The target was 4-hydroxybenzoyl-CoA thioesterase from Marinomonas.

Target sequence: MQGKVQIKVRGFHLDIFQHVNNARYLEFLEEGRWAFFDEFNIGDDLLKQGIIWAIVNINIDFKAEASFGDVLEIDTQFTKLGNRSITMKQRIVNIANDKLVVEADVTYVCFSKEHNGAIPLPDDYRKKIAQAIG

Starting nanobody, numbered sequentially along the chain: DVQLQASGGGSVQAGGSLRLSCVASQNIDDDDAMGWYRQVPGSQRERVALIVDDLTLYAGSVEGRFTISRDNAKNSIYLQMNNLKPEDSAVYYCRAKTSGDYWGQGTQVTVSS

Predicted structure:
Amino acid sequence: MQGKVQIKVRGFHLDIFQHVNNARYLEFLEEGRWAFFDEFNIGDDLLKQGIIWAIVNINIDFKAEASFGDVLEIDTQFTKLGNRSITMKQRIVNIANDKLVVEADVTYVCFSKEHNGAIPLPDDYRKKIAQAIG
Amino acid sequence: DVQLQASGGGSVQAGGSLRLSCVASQNIDDDDAMGWYRQVPGSQRERVALIVDDLTLYAGSVEGRFTISRDNAKNSIYLQMNNLKPEDSAVYYCRAKTSGDYWGQGTQVTVSS
Repeated sequence: MQGKVQIKVRGFHLDIFQHVNNARYLEFLEEGRWAFFDEFNIGDDLLKQGIIWAIVNINIDFKAEASFGDVLEIDTQFTKLGNRSITMKQRIVNIANDKLVVEADVTYVCFSKEHNGAIPLPDDYRKKIAQAIG
Repeated sequence: DVQLQASGGGSVQAGGSLRLSCVASQNIDDDDAMGWYRQVPGSQRERVALIVDDLTLYAGSVEGRFTISRDNAKNSIYLQMNNLKPEDSAVYYCRAKTSGDYWGQGTQVTVSS
């Protein structure tokens, strides 16, 4: 299962070298994850159960630069599933030349408000995510 | 890069059993999905079994007959195939989905009536 969203690079995305600022890519990745959650209606039932997803790690590689007017496509998918954690792989590609701009792994842990700590995901969600991985 | 070596295929009469093995060239984290897929010529590969963490998933056509397992000490997964049927005849591939997507070379399973 893979989500896609596009972002056009604007002037306010750029640093003094006229390239997208590195911190902006984290924001683009976040937009990609939200578009994925919205499109596939993931996470709403977990929140209703008092379960929240918290990012505990982002590993990001900056592979190429992007400039004003570029259209970037953010791809998002699940890649790892632990008892208490989920990892998503995200890629940002410049669609004009198919150049890989960013590659990242984003790791979530599920927390329970009642337990004040990390908890296992409910079994039905673990199965759903496992099916989406493979 | 991860290399996967699948083995254990062969010919067997219907109702028989086979055990497939897949050895990875390096450790695969439990959080990464590994699985067995099969393909009949002219068809797409179908997922037969998946293992990730302590969770296992099976195709409906094999549930109750096939068992996937993992031995981390040997960097291996297995597929125990019991009560084999002619429609189980296919090339079986193992897969590891880590930072990349890696496939073994396949092992042929042939089940005679």

All structures and binding effects described here were predicted, and none was measured.

## Mutant 1: V52F, L55F

In the starting nanobody, the first reference, CDR2 residue Val52 rested on target Leu81, and Leu55 on target Arg126 and Lys127. The double mutation severely compromised predicted affinity. No reliable pose emerged, perhaps because one or both rings were too bulky.

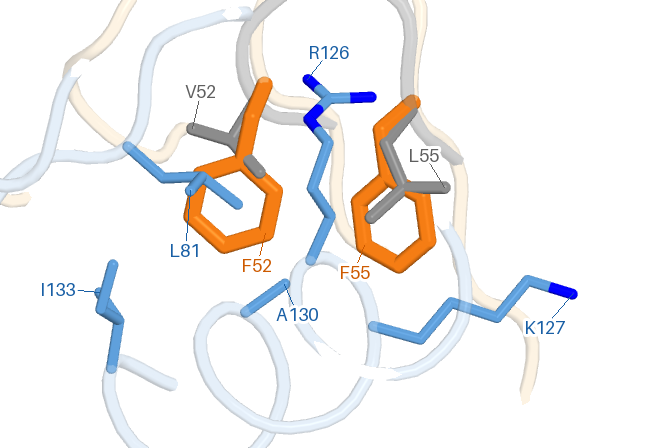
V52F and L55F laid onto the reference pose near target Leu81, Arg126 and Lys127, with old side chains gray, new ones orange and target residues blue. In every panel, a dashed line is a polar contact in that particular model; only those that persist from model to model count as bonds in the text.

## Mutant 2: D31N, L55F

Asp31 in CDR1 touched target Lys80 and Leu81, sharing a backbone hydrogen bond with the latter, while Leu55 lay on the target helix. Introduced together, D31N and L55F were a major setback for predicted binding. The nanobody could not be placed with confidence. Phe55, shared with mutant 1, was a suspect but was never tested alone.

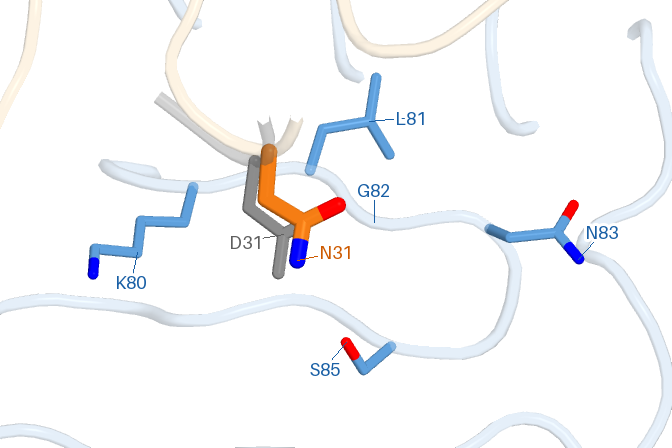
D31N near target Lys80, Leu81 and Gly82.

## Mutant 3: L55P, L57I

Between them, these CDR2 leucines covered Arg126, Lys127, Ala130 and Gln131 of the target helix. Owing to L55P and L57I, the modelled complex weakened sharply. No dependable pose remained to explain why, though proline may have distorted the loop.

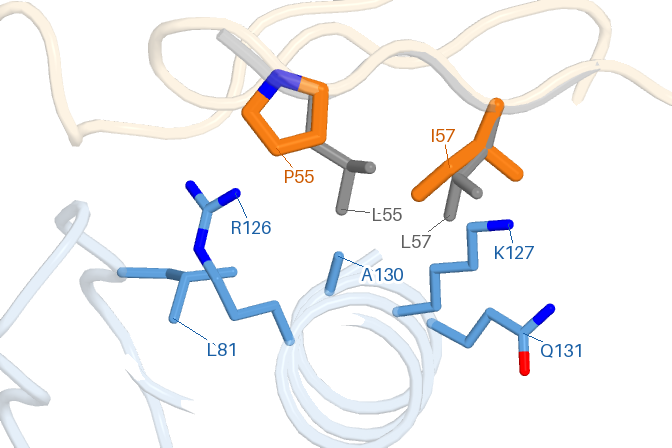
L55P and L57I laid onto the reference pose beside target Arg126, Lys127, Ala130 and Gln131.

## Mutant 4: D29N, D32A, V52A

Asp29 and Asp32 in CDR1 formed salt bridges with target Lys80, and Val52 touched target Leu81. Upon these substitutions, the complex was predicted to form far less readily. Its geometry became uncertain, plausibly because charge pairing and hydrophobic surface were removed together.

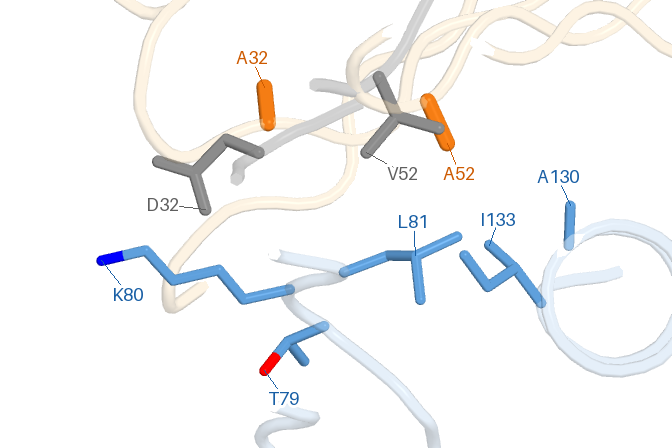
V52A and D32A near target Lys80, Leu81 and Ala130.

## Mutant 5: L55V

Leu55, which lay against target Arg126 and Lys127, was shortened to valine. The L55V mutation boosted predicted affinity, and this mutant became the reference.

Val55 kept those contacts and added target Ala130. Nearby, binder Val52 also reached Ala130, and Leu50 reached target Gly134. The smaller side chain probably let CDR2 settle closer to the helix. That apparently outweighed losing the Asp29 salt bridge and the hydrogen bonds from binder Asp53 and Lys97 to target Asn83 and Gln77, respectively.

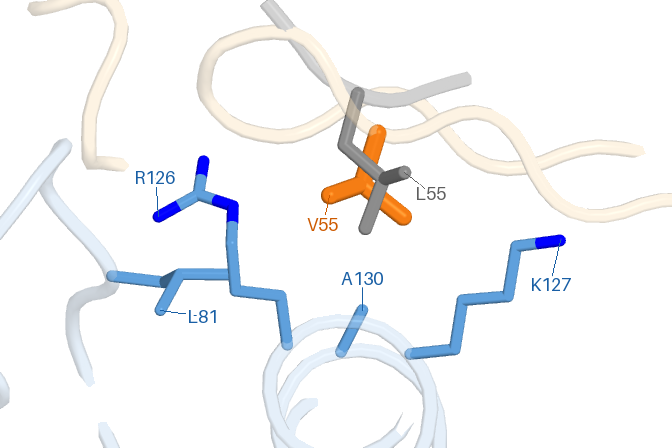
L55V beside target Arg126, Lys127 and Ala130.

## Mutant 6: D31E, D32G, L57T

Asp31 held the backbone of target Leu81, Asp32 paired with target Lys80, and Leu57 covered target Lys127, Ala130 and Gln131. Introduced into this binder, the substitutions were a large setback for computed binding. No trustworthy pose was found. Glycine may have loosened CDR1, or threonine may have offered the helix too little nonpolar surface.

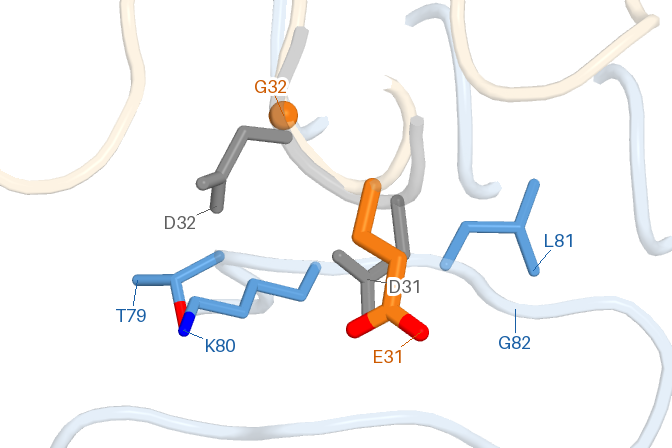
D31E and D32G near target Thr79, Lys80 and Leu81.

## Mutant 7: D31E, D32Y

Asp31 lay against target Lys80 and Leu81, and Asp32 made a salt bridge to that lysine. Owing to D31E and D32Y, the predicted complex strengthened, and both were carried forward.

Glu31 kept the backbone hydrogen bond and extended to target Gly82, while Tyr32 lay across target Thr79 and Lys80. The Asp29 salt bridge and the Lys97 hydrogen bond returned, and binder Ala33 met target Ile133, though Val55 left target Ala130. With Asp29 pairing the lysine's charge, position 32 may have been better spent on a ring against its aliphatic stem.

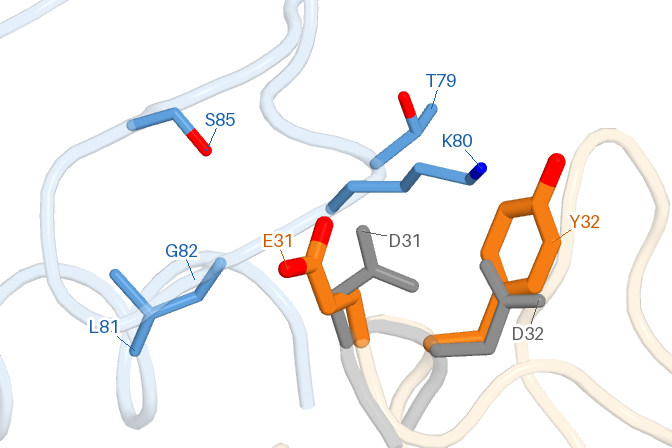
D31E and D32Y beside target Thr79, Lys80, Leu81 and Gly82.

## Mutant 8: A33G, L50F, D53N

Ala33 touched target Ile133, and Leu50 touched target Ala130 and Gly134. Asp53 sat at the target's Gly82–Asn83 loop and paired with its Arg126. Upon these substitutions, the complex was predicted to form more readily, giving a new reference.

Gly33 only grazed target Ile133, but Phe50 now covered it along with Gly134. Asn53 traded the salt bridge for hydrogen bonds to target Asn83 and the Leu81 backbone. Binder Lys97 also reached Ile133, and Val55 regained Ala130. Glycine may have made room for the ring, and an amide can donate hydrogen bonds where aspartate cannot, but the contributions were not separated.

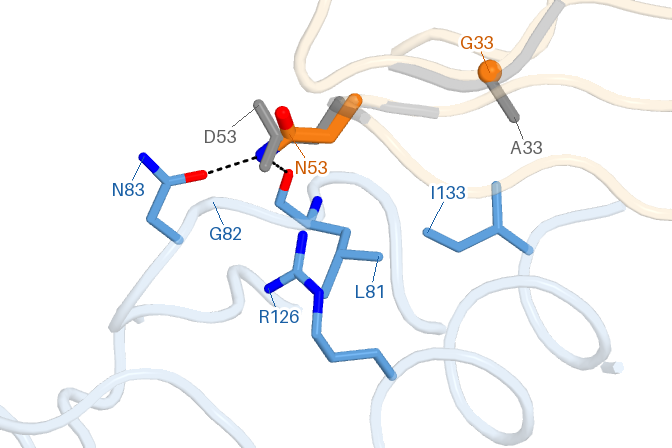
D53N and A33G near target Leu81, Asn83, Arg126 and Ile133.

## Mutant 9: Y32P, N53D

Tyr32 covered target Thr79 and Lys80, and Asn53 hydrogen-bonded to target Leu81 and Asn83. The double mutation badly compromised predicted affinity. Asp53 recovered the salt bridge to target Arg126, but Pro32 made no lasting contact, and neighbouring Glu31 lost its hold on target Lys80 and Leu81, including the backbone bond. Proline probably bent CDR1 away from the strand.

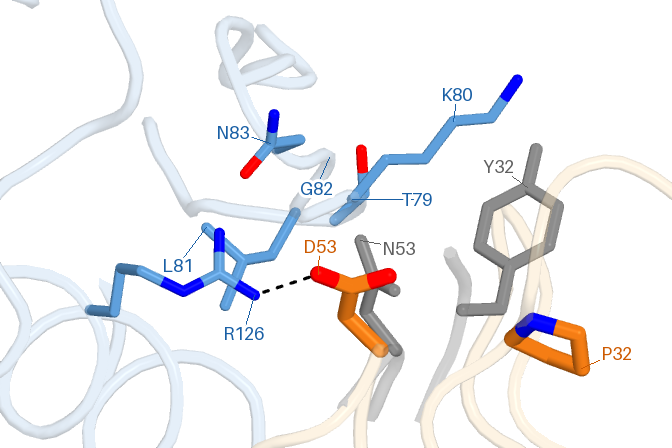
N53D and Y32P near target Thr79, Lys80, Asn83 and Arg126.

## Mutant 10: D54F, V55P, R95L

Asp54 paired with target Arg126, Val55 touched target Arg126 and Ala130, and Arg95 in CDR3 hydrogen-bonded to the backbone of target Gly134. Introduced together, the substitutions were a severe setback for predicted binding.

Pro55 still met the helix and added target Leu81, but Phe54 merely brushed Arg126, Leu95 found no stable partner, and Lys97 lost its bond to target Gln77. The missing polar interactions were a likely cause.

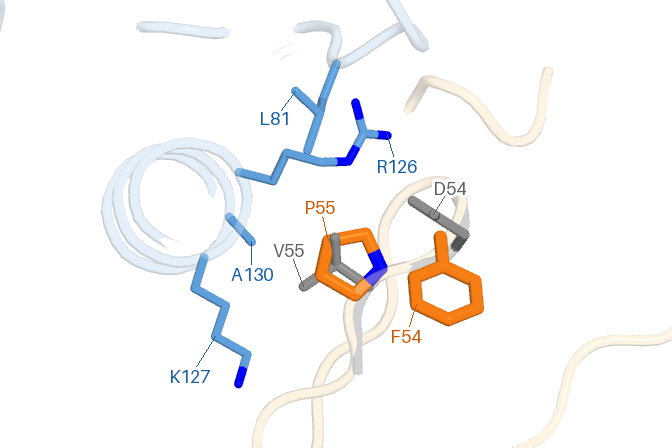
V55P and D54F beside target Leu81, Arg126 and Ala130.

## Mutant 11: E31L, Y32W

Glu31 and Tyr32 together spanned target Thr79 through Gly82. Owing to E31L and Y32W, the modelled complex weakened. Trp32 kept the tyrosine's contacts and Leu31 kept the backbone bond, but the contact with target Gly82 and the Asp29 salt bridge disappeared. A less acidic, bulkier loop may have suited target Lys80 less well.

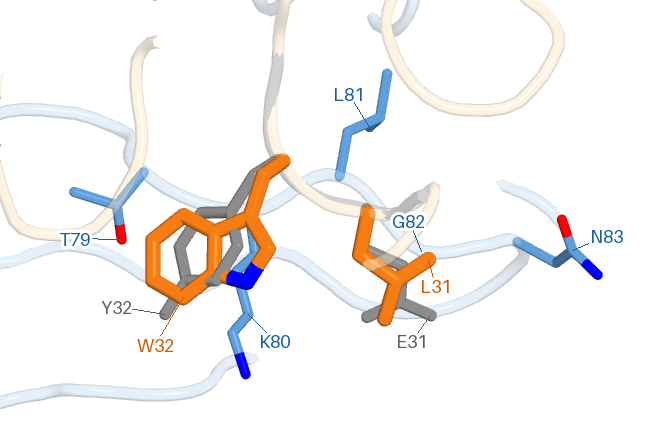
E31L and Y32W beside target Thr79, Lys80, Leu81 and Gly82.

## Mutant 12: Y32D, F50L, N53D

Three positions reverted to their starting residues: Tyr32 had touched target Thr79 and Lys80, Phe50 target Ile133 and Gly134, and Asn53 target Leu81 and Asn83. Upon reversion, the complex was predicted to form far less readily.

Salt bridges from the new aspartates to target Lys80 and Arg126 appeared. However, binder Leu50 and Lys97 no longer covered target Ile133, and Ser99 lost its backbone bond to target Lys89. Extra charge pairs apparently could not replace the packing and hydrogen bonds.

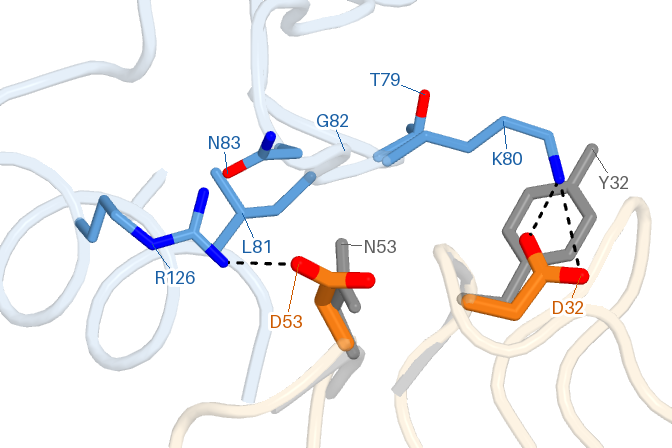
N53D and Y32D near target Lys80, Gly82 and Arg126.

## Mutant 13: L57I, S99R

Leu57 rested on target Lys127, Ala130 and Gln131, while Ser99 in CDR3 touched target Lys89 and bonded to it through the backbone. The double mutation spared predicted affinity without clearly raising it, so the reference stayed.

Arg99 kept that bond and added salt bridges to target Glu103 and Asp105, and Val55 reached target Leu81. Ile57 retained only Gln131. Gains in CDR3 may have offset losses on the helix, or neither change mattered much.

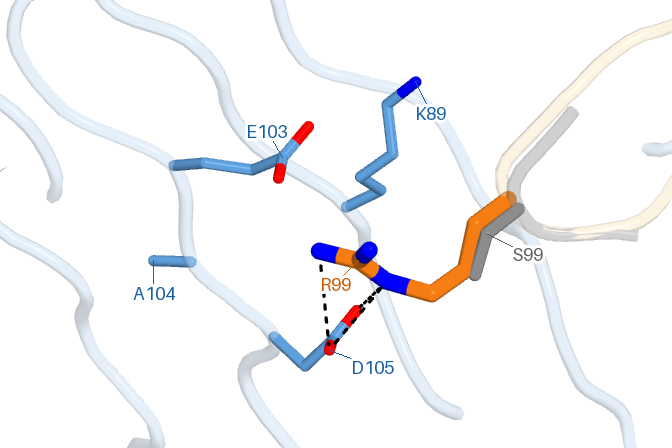
S99R near target Lys89, Glu103 and Asp105.

## Mutant 14: E31W, Y32W

Glu31 held the backbone of target Leu81, with Tyr32 alongside on target Thr79 and Lys80. Introduced into this binder, the paired tryptophans were a major setback for computed binding. Trp31 touched only Lys80, Trp32 made no persistent contact, and both the backbone bond and the Asp29 salt bridge were gone. Since Trp32 had stayed in contact in mutant 11, the added bulk at position 31 probably displaced the loop.

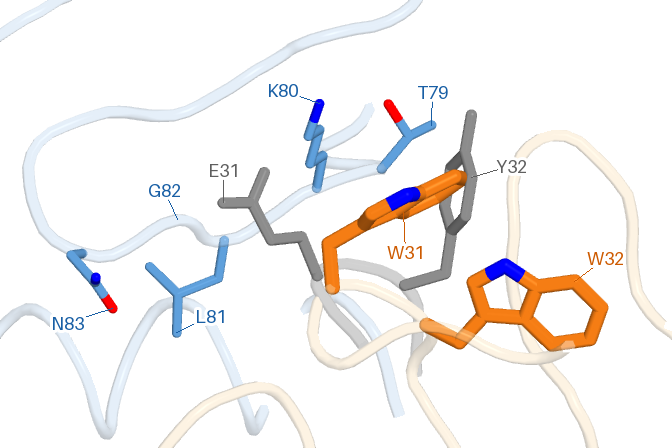
E31W and Y32W near target Thr79, Lys80 and Leu81.

## Mutant 15: G33N, V52Q, S99N

Gly33 lay just at the edge of target Ile133, Val52 sat against target Leu81 and Ala130, and Ser99 met target Lys89. Owing to these substitutions, the predicted complex weakened greatly. No clear binding mode survived, possibly because the larger polar groups at positions 33 and 52 fitted poorly against a hydrophobic patch.

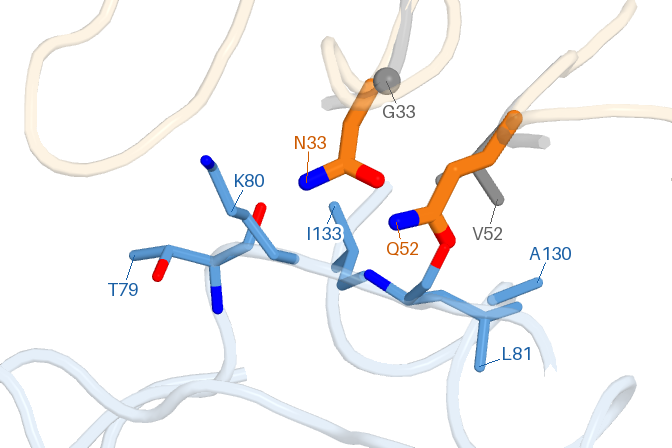
V52Q and G33N laid onto the reference pose near target Leu81, Ala130 and Ile133.

## Mutant 16: L57F

Leu57, lying along target Lys127, Ala130 and Gln131, was changed alone. Upon L57F, the complex was predicted to form less readily. Phe57 kept Ala130 and Gln131 but lost Lys127, suggesting that a flat ring followed the helix less closely than leucine.

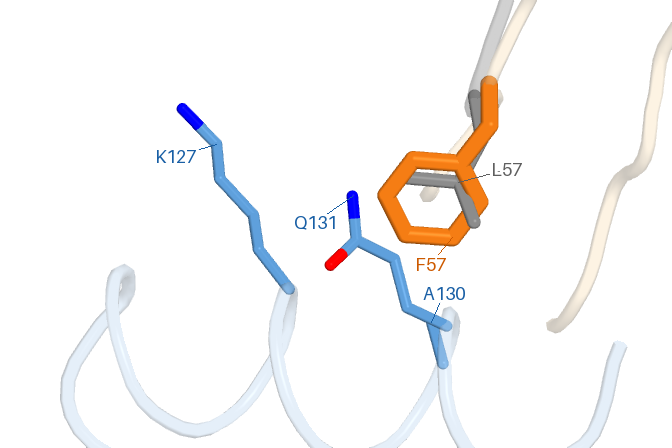
L57F beside target Lys127, Ala130 and Gln131.

## Mutant 17: Y32F, L57Y

Tyr32 touched target Thr79 and Lys80, and Leu57 again lay along the target helix. The double mutation compromised predicted affinity. Phe32 preserved the tyrosine's contacts, whereas Tyr57 held only target Gln131. As in mutant 16, the ring at position 57 was the likely liability, although a cost from removing the Tyr32 hydroxyl could not be excluded.

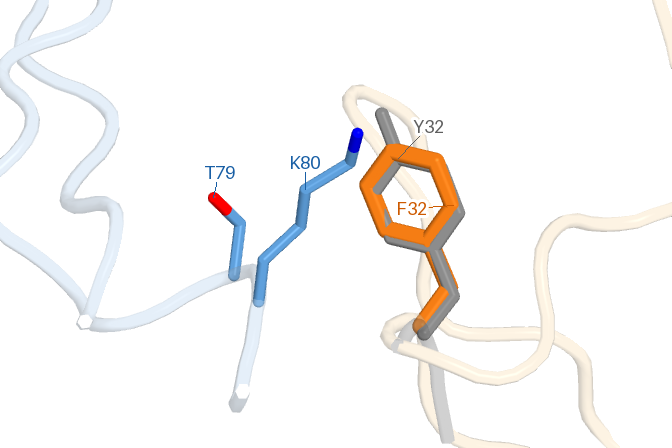
Y32F beside target Thr79 and Lys80.

## Final design

Mutant 8 was the best overall, carrying D31E, D32Y, A33G, L50F, D53N and L55V. Its predicted binding was far better than that of the starting nanobody, and its interface was modelled with confidence.

Final sequence: DVQLQASGGGSVQAGGSLRLSCVASQNIDDEYGMGWYRQVPGSQRERVAFIVNDVTLYAGSVEGRFTISRDNAKNSIYLQMNNLKPEDSAVYYCRAKTSGDYWGQGTQVTVSS

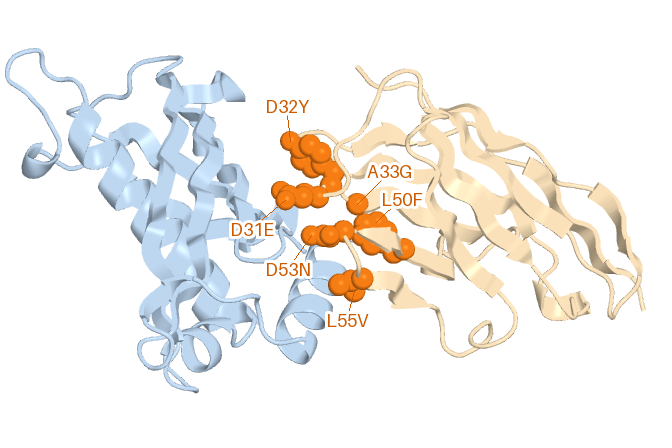
The whole final complex, with the target pale blue, the binder pale orange and side chains that differ from the start as orange spheres.

## What the predictions favored

Along the target strand at Thr79 to Leu81, the predictions favored a binder with Asp29 to pair with Lys80, Glu31 bonded backbone to backbone with Leu81, and a tyrosine ring at position 32.

Against the target helix and the neighbouring Leu81, they favored hydrophobic side chains of particular sizes: Phe50 accompanied by Gly33, compact valines at 52 and 55, and leucine at 57. Only L55V was shown to help on its own.

Polar contacts completed the interface. Binder Asn53 bonded to target Leu81 and Asn83, and Asp54 paired with target Arg126. Binder Tyr37, Arg47 and Arg95 held the backbone of target Gly134, while Lys97 and Ser99 met target Gln77 and Lys89, respectively.

The predictions disfavored mutants with rings at 55 or 57, proline at 32 or 55, adjacent tryptophans in CDR1, or replacements of Val52, Asp54 or Arg95, though most of these were tested only in combination. Mutants that gained salt bridges while giving up packing showed no predicted benefit.